The target was a 2Fe-2S ferredoxin-type domain-containing protein from Ecdysozoa.

Target sequence: MYSFYTFRVEVTFVRANGERVKAKGKIGDSLLDVIVNNNIDFEGFGACEGTLTCSTCHLIFAKPDYDRLPEKPSDEELDMLDLAYELTDTSRLGCQITLSKDLQGLEVRVPATINDARS

Starting minibinder sequence: NERRAFLRRQLRRSERRYGKARKQLIAVEAAMKRVGHGDKALRAERRRLIMRIIILEIVMIRLKRELR

The predicted pose of the binder on its target:
Amino acid sequence: MYSFYTFRVEVTFVRANGERVKAKGKIGDSLLDVIVNNNIDFEGFGACEGTLTCSTCHLIFAKPDYDRLPEKPSDEELDMLDLAYELTDTSRLGCQITLSKDLQGLEVRVPATINDARS
Amino acid sequence: NERRAFLRRQLRRSERRYGKARKQLIAVEAAMKRVGHGDKALRAERRRLIMRIIILEIVMIRLKRELR
């Protein structure tokens, strides 16, 4: 019971239609884990289950939120990101972003197109 | 503009990584001739490099189309 409150971080996912979905995750969860564990229905999202073999967990950040992220994307993440539709310079793959206390209140946009250039 | 500059940076990055992966594949294939084509680690490395090359080819084609 106690660890439930002390280790949870709230994130807001904003759909392409503007709908805001608040979800809580544990420190150490990826943003993909948050979506899966909260049963949030983003059809087709995270198809490779975080194995860096797809870009379907593509998330878009406003610059201030992007700058809060502690790690730069790896070369492998950047290669997969380049397959994504709606790619921006503040795009990341959600499976590669790990929650920490520093990310409380993070807001992220879910692109309208979840497939990648291979589809 | 900033978008085109971003796309050009990604294209140059992909081209560099493509060349590196091709050189690595040549080296892995040479090692397989010396050690044996059944070596599981070398086969896995070869498979990984081939997949990376395919992804990078797709990426470069897409980025070049967007830059036209």
């Amino acid at each position: 019971m106690y660890s439930f409150y002390t280790f949870r971080v709230e994130v807001t996912f904003v759909r392409a239609n503007g709908e805001r979905v608040k979800a809580k995750g544990k420190i150490g969860d990826s943003l993909l884990d948050v979506i899966v564990n909260n049963n949030i229905d983003f059809e087709g999202f995270g198809a490779c289950e975080g194995t860096l073999t797809c870009s379907t967990c593509h998330l878009i950040f406003a610059k201030p939120d992007y700058d809060r992220l502690p790690e730069k994307p790896s070369d492998e993440e950047l290669d997969m990101l380049d397959l994504a539709y709606e790619l921006t310079d503040t795009s990341r793959l959600g499976c590669q972003i790990t929650l920490s206390k520093d990310l409380q209140g993070l807001e992220v946009r879910v692109p309208a197109t979840i497939n990648d250039a291979r589809s | 503009n900033e978008r085109r500059a971003f796309l050009r940076r990604q294209l140059r990055r992909s081209e560099r990584r493509y060349g590196k992966a091709r050189k690595q594949l040549i080296a892995v294939e040479a090692a397989m001739k010396r050690v044996g084509h059944g070596d599981k680690a070398l086969r896995a490395e070869r498979r990984r490099l081939i997949m990376r090359i395919i992804i990078l080819e797709i990426v470069m084609i897409r980025l070049k189309r967007e830059l036209r």

All structures and binding outcomes described here were estimated by computation, and none was measured.

The first candidate carried two binder substitutions, Met51Phe and Ile54Glu, and with these in place, predicted binding was stronger than for the starting design. The start had no reliable bound position, but now Phe51, in the binder's second helix, lay against the target's Thr53 and Met80, while Glu54 made no lasting contact. A rigid aromatic ring may have covered this patch better than a flexible methionine, although the two effects were not separated. Both substitutions were kept.

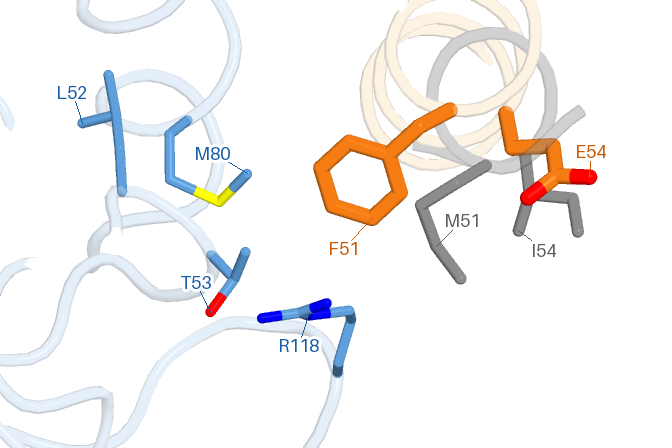
Met51Phe and Ile54Glu near target Leu52, Thr53, Met80 and Arg118, with old side chains gray, new ones orange and target residues blue. Here and below, any dashes link polar atoms that lie close in one sampled model; the text follows the consensus of the predictions, so the two can differ.

Arg48Lys and Ile55Ala were tried next, and modelled binding dropped sharply, leaving no dependable pose. Arg48 had made no steady contact, whereas Ile55 had nestled among the target's Asp79, Met80, Leu83 and Arg118. Reducing so central a side chain to a methyl group probably left a hollow in the interface.

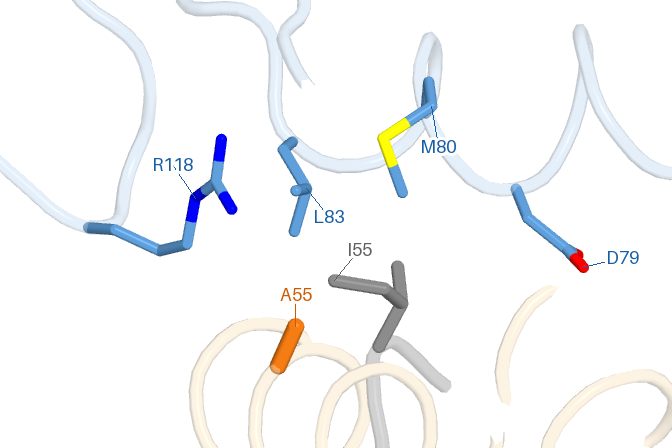
Ile55Ala beside target Asp79, Met80, Leu83 and Arg118.

Once Arg13His, Ser14Glu and Val59Asn were introduced, the design was predicted to bind far more weakly than the best design so far. All three original residues had met the target's Asp82: Arg13 by a salt bridge, Ser14 by a hydrogen bond, and Val59 by packing that extended to target Leu83. Glutamate may have repelled the aspartate, and asparagine would suit the leucine poorly, but no convincing complex remained to show either.

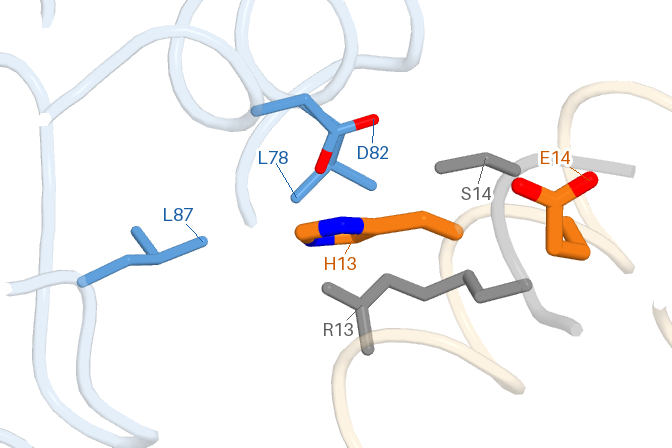
Arg13His and Ser14Glu near target Leu78, Asp82 and Leu87.

Under the combination of Gln10Leu, Arg13His and Ile55Ala, the computed interaction was strongly disfavoured and the pose became uncertain. Gln10, in the first helix, had hydrogen-bonded to both the backbone and side chain of target Asp82 while resting against target Leu87. Leucine could supply the packing but not the bonds. The other two substitutions again removed a salt bridge and central bulk.

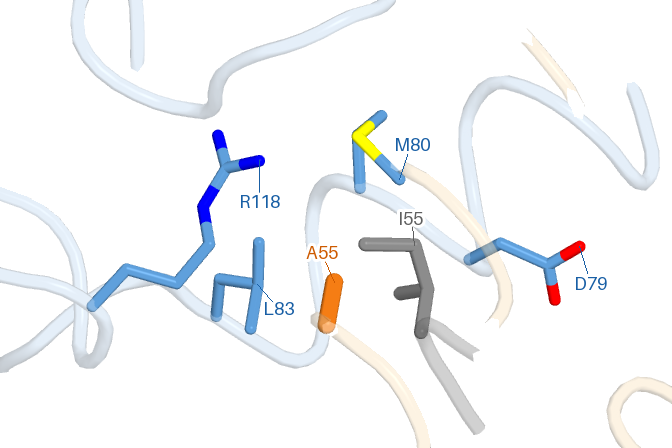
Ile55Ala among target Asp79, Met80, Leu83 and Arg118.

With Arg13Tyr, Lys20Pro and Arg62Thr in place, predicted binding was much weaker, and the binder could not be placed reliably. Arg13 and Lys20 had paired with the target's Asp82 and Asp75, while Arg62 had reached the Asp82 backbone and target Ala117. Three positive charges were withdrawn from an acidic surface, and proline may also have distorted the first helix.

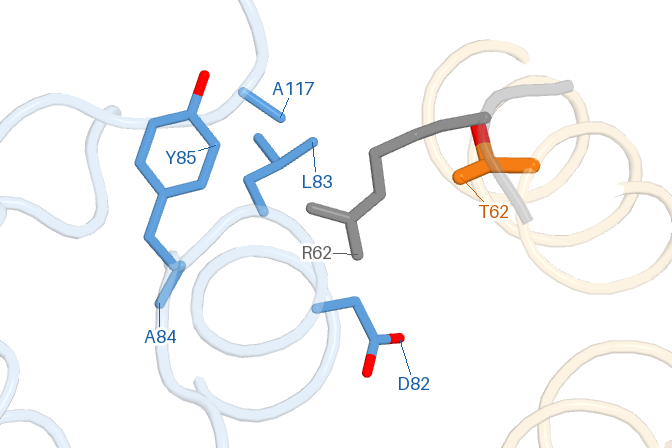
Arg62Thr near target Asp82, Leu83, Ala84, Tyr85 and Ala117.

The next candidate combined Arg13Met, Arg52Asn and Leu56His, and binding fell steeply in the model, with no settled pose. The binder's Arg52 had lain along target Glu76 and formed a salt bridge with target Asp79, which Leu56 also touched. Asparagine lacks both the reach and the charge for that role, and methionine could not preserve the salt bridge at position 13.

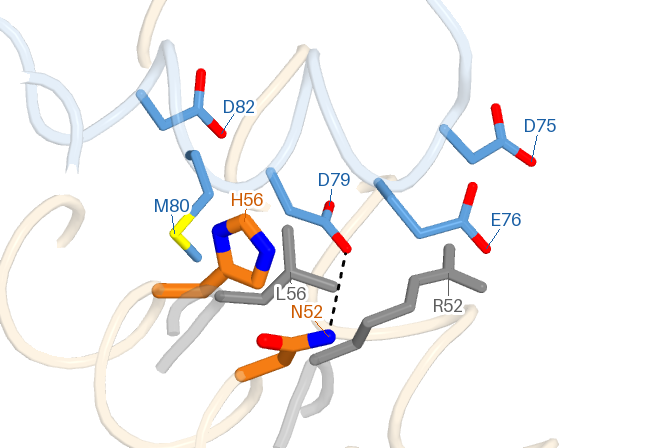
Arg52Asn and Leu56His near target Asp75, Glu76, Asp79, Met80 and Asp82.

Once Phe6Val, Ile55Val and Leu56Ile were made, the design became a weaker predicted binder and lost its defined pose. Phe6 had covered a target loop at Leu87, Thr88 and Asp89, and the other two residues had packed on the target helix bearing Asp79. All the replacements were hydrophobic, which suggested that size and shape also mattered. The greatest loss of bulk was at position 6.

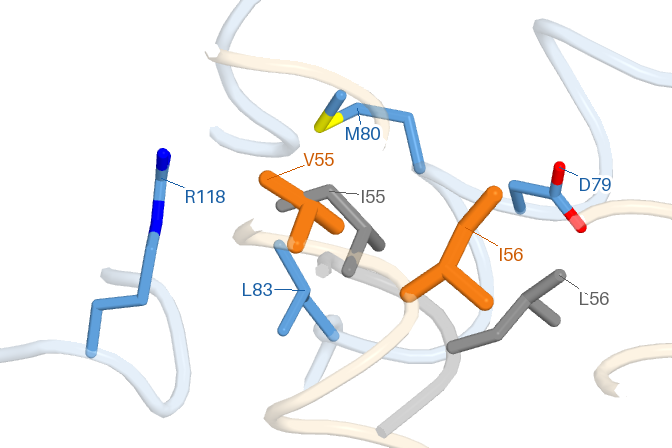
Ile55Val and Leu56Ile beside target Asp79, Met80, Leu83 and Arg118.

Under Phe51His and Ile58His, the modelled interaction was disfavoured, and no trustworthy complex emerged. Phe51 had rested on the target's Thr53 and Met80, and Ile58 on its Arg118. Histidine offers a ring, but a polar one that is costlier to bury, which may have counted against it at either site.

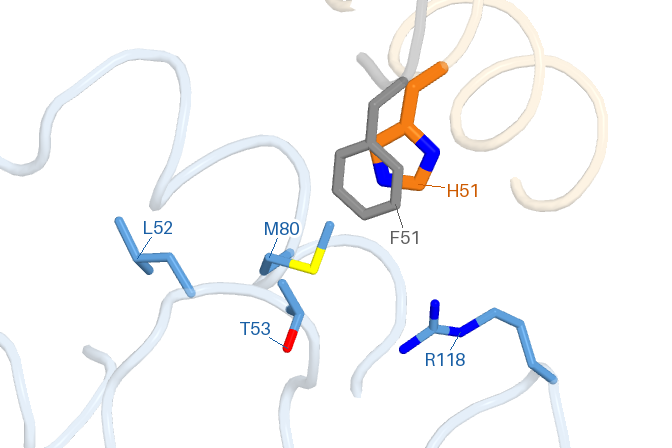
Phe51His near target Leu52, Thr53, Met80 and Arg118.

With Phe6His, Phe51Asn and Arg52Asn in place, predicted binding was far below that of the best design so far, again without a clear pose. Both phenylalanines, one at the target's Leu87 loop and one at its Met80, gave way to smaller polar groups, and the salt bridge to target Asp79 was forfeited. Any of these losses could have contributed.

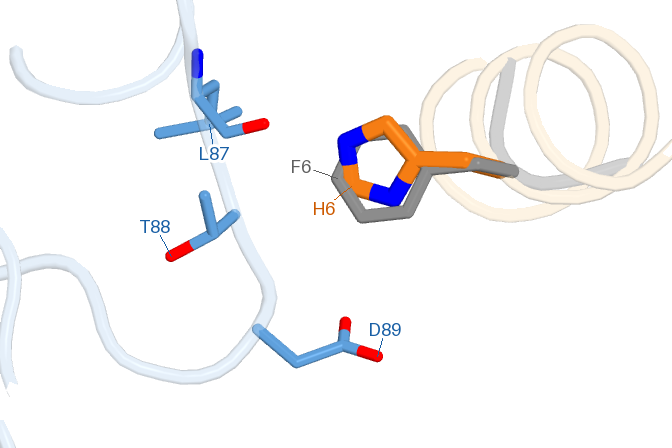
Phe6His, laid onto the earlier design's pose, beside target Leu87, Thr88 and Asp89.

Arg16His, Arg43Gln and Ile58Tyr were then tried, and modelled binding rose sharply. Positions 16 and 43 had no steady target contact before or after. Ile58 had touched only target Arg118, but Tyr58 spread across the target's Leu83, Ala117 and Arg118 and hydrogen-bonded to the Ala117 backbone. A broad ring with a polar tip was thus the likeliest source of the gain, though it was never tested alone. Elsewhere, Arg13 now paired with target Asp89, Arg52 gained a salt bridge to target Glu76, and Ser14 lost its hydrogen bond. All three substitutions were carried forward.

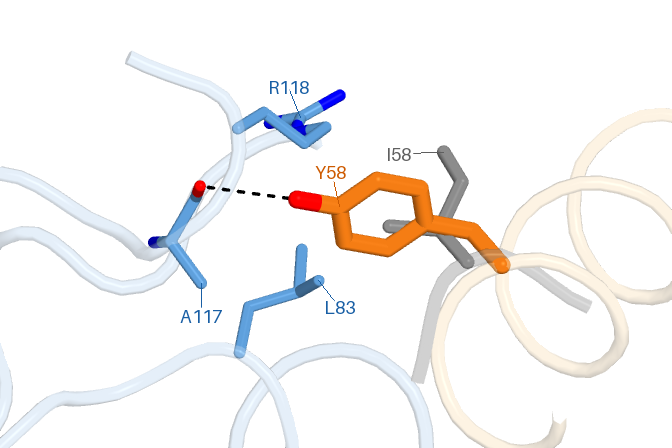
Ile58Tyr beside target Leu83, Ala117 and Arg118.

Once Phe6Arg, Arg17Asn and Arg52Tyr were introduced, the design became a much weaker binder in the prediction and docked differently. Arg17 had formed salt bridges with the target's Asp79 and Asp82, and Arg52 with its Glu76 and Asp79. Now Arg6 engaged target Asp75 and Asp79, far from the loop Phe6 had covered. Asn17 bonded to target Thr51 and Thr53, and Tyr52 lay on target Ala47 and Cys48. These new contacts apparently did not make up for the old arrangement.

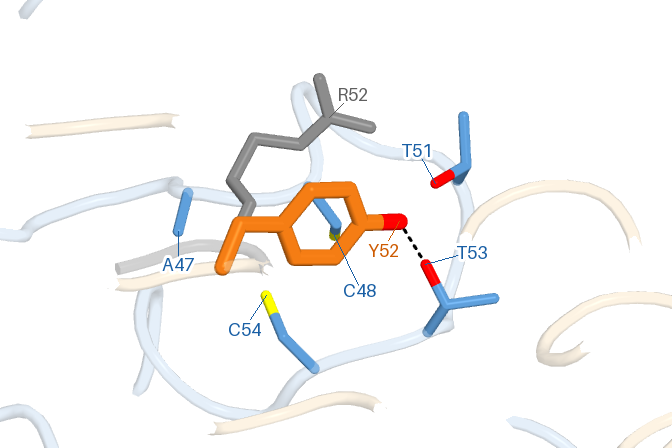
Arg52Tyr, with the old binder laid onto the new pose, near target Ala47, Cys48, Thr51, Thr53 and Cys54.

Under Arg17Glu and Arg52Lys, the computed interaction was heavily disfavoured and no firm pose was found. Glu17 put a negative charge where arginine had joined the target's Asp79 and Asp82, making repulsion a plausible cause. Lys52 kept its charge, though it lacked the forked guanidinium group that helps arginine span neighbouring carboxylates.

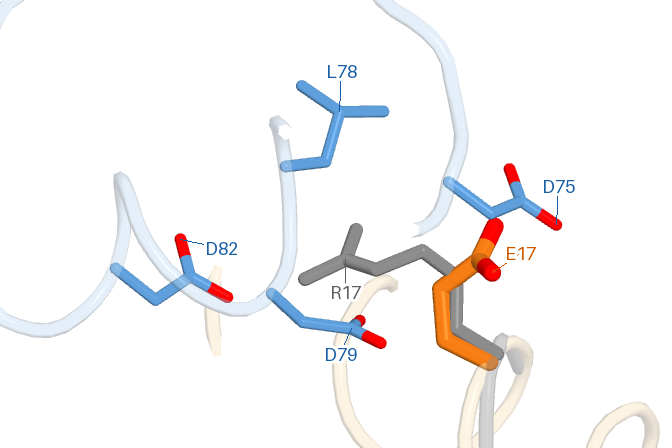
Arg17Glu, laid onto the earlier design's pose, near target Asp75, Leu78, Asp79 and Asp82.

With Arg13Gly, Ala21Val and Glu45Asp in place, predicted binding was stronger than for the best design so far. None of the new residues held a steady target contact, and Arg13's salt bridge to target Asp89 disappeared, while Arg48 gained one with target Glu76. The contacts did not clearly explain the gain. Arg13 was evidently dispensable here, so the earlier declines could not safely be blamed on its replacement. All three substitutions were retained.

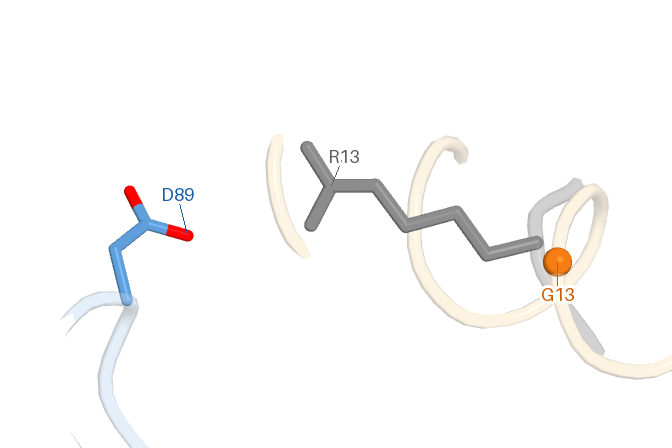
Arg13Gly near target Asp89.

Gln10Asn, Lys20Phe and Leu56Phe followed, and modelled binding plunged, with no credible pose. Asparagine kept the amide of Gln10 but, being one carbon shorter, may not have reached target Asp82. Phe20 could not form a salt bridge with target Asp75, and Phe56 may have crowded target Asp79.

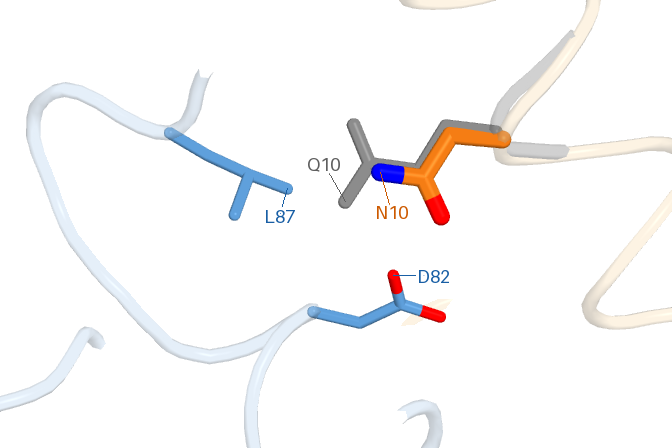
Gln10Asn, laid onto the earlier design's pose, beside target Asp82 and Leu87.

Once Ile55Arg, Tyr58Ile and Arg62Phe were made, the design was expected to bind far less tightly. Arg55 touched only target Met80, giving up isoleucine's contacts with target Leu83 and Arg118. Ile58 and Phe62 made no lasting contact, so the hydrogen bonds to the target backbone at Ala117 and Asp82 were gone. This agreed with an important role for Tyr58, without isolating it.

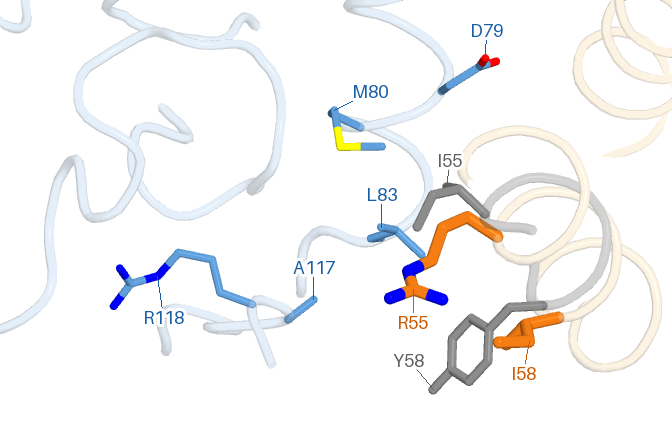
Ile55Arg and Tyr58Ile near target Asp79, Met80, Leu83, Ala117 and Arg118.

Under Phe6Lys, Ser14Arg and Arg17Tyr, the predicted interaction was strongly disfavoured and the binder's placement became unclear. Ser14 had only grazed target Asp82, and arginine there might in principle have paired with it. Any such benefit seems to have been outweighed by crowding, or by losing the Phe6 ring and the Arg17 salt bridges.

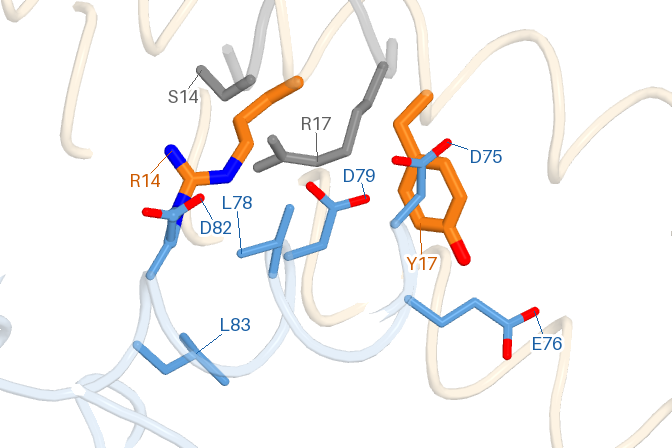
Arg17Tyr and Ser14Arg near target Asp75, Glu76, Leu78, Asp79, Asp82 and Leu83.

With Arg3Glu, Ser14Ala and Ile55Val in place, predicted binding was about the same as for the best design so far, which was left unchanged. Position 3 still had no steady contact, and Ala14 brushed target Asp82 as serine had. Val55 lost touch with target Arg118 but kept the packing on target Met80 and Leu83. That pair appeared to be the essential part, and the earlier decline involving Ile55Val may have owed more to its companions or to the absence of Tyr58.

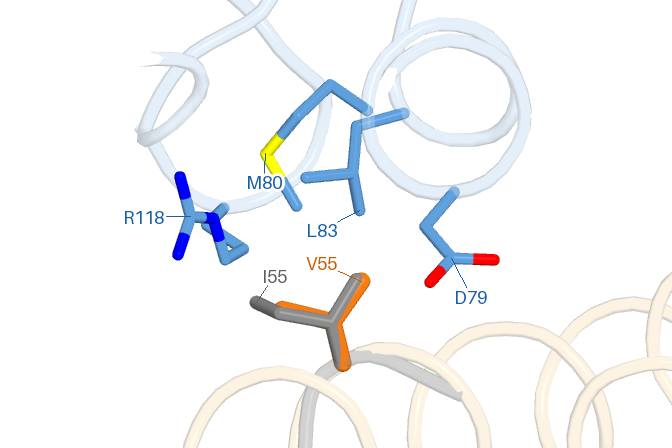
Ile55Val beside target Asp79, Met80, Leu83 and Arg118.

Arg9Ala, Lys20Glu and Val59Ala were tried together, and binding dropped in the model. Salt bridges to the target's Asp89 and Asp75 vanished, and Ala59 scarcely reached its Asp82 and Leu83. Gln10 also lost its packing and backbone bond at target Asp82. New contacts from Arg3, Ser14 and Arg52 apparently did not compensate.

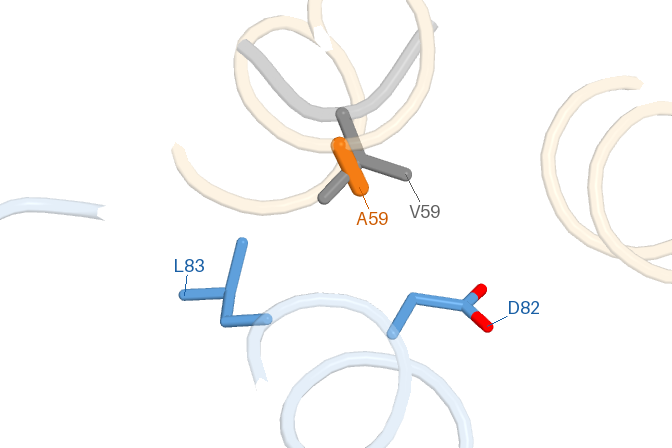
Val59Ala beside target Asp82 and Leu83.

Once Arg17Met, Lys20Arg and Leu56Phe were introduced, the design became a far weaker predicted binder with no reliable pose. Methionine could imitate Arg17's packing on target Asp75 and Leu78, but not its salt bridges. Arg20 conserved the charge, leaving the neutral position 17 and the bulkier Phe56, beside target Asp79, as the likelier causes.

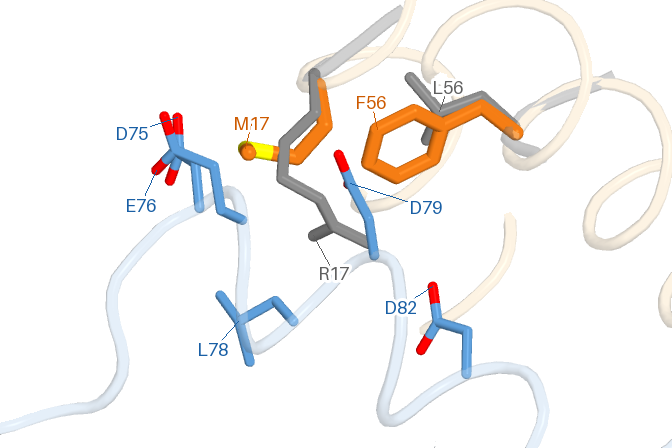
Arg17Met and Leu56Phe, laid onto the earlier design's pose, near target Asp75, Glu76, Leu78, Asp79 and Asp82.

The best design overall was the thirteenth candidate, which had a confidently modelled interface and was predicted to bind far better than the start. It carried Arg13Gly, Arg16His, Ala21Val, Arg43Gln, Glu45Asp, Met51Phe, Ile54Glu and Ile58Tyr.

Final sequence: NERRAFLRRQLRGSEHRYGKVRKQLIAVEAAMKRVGHGDKALQADRRRLIFRIEILEYVMIRLKRELR

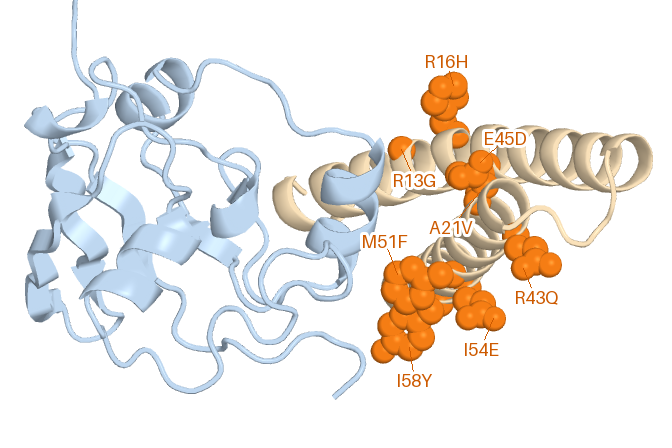
The whole final complex, with the target pale blue, the binder pale orange and side chains that differ from the start as orange spheres.

Taken together, the predictions favoured a binder that met the target's acidic helix with positive charge and covered the adjoining nonpolar surface. Arg17 and Arg52 lay at the centre of the charged network, reaching target Glu76, Asp79 and Asp82, with Lys20, Arg48 and Arg9 pairing with target Asp75, Glu76 and Asp89. The favoured packing came from Phe51 on target Thr53 and Met80, Phe6 on the target's Leu87 loop, and medium-sized aliphatic residues at 55, 56 and 59, with isoleucine or valine acceptable at 55. Gln10, Tyr58 and Arg62 added hydrogen bonds to the target backbone.

The predictions went against candidates that neutralised or reversed the charge at 17, 20 or 52, replaced the phenylalanines with polar residues, cut 55 or 59 down to alanine, or enlarged 56 to phenylalanine. Positions 3 and 13 were more forgiving, as was 14 if it stayed small. Because substitutions always came in groups, each of these preferences remained an inference.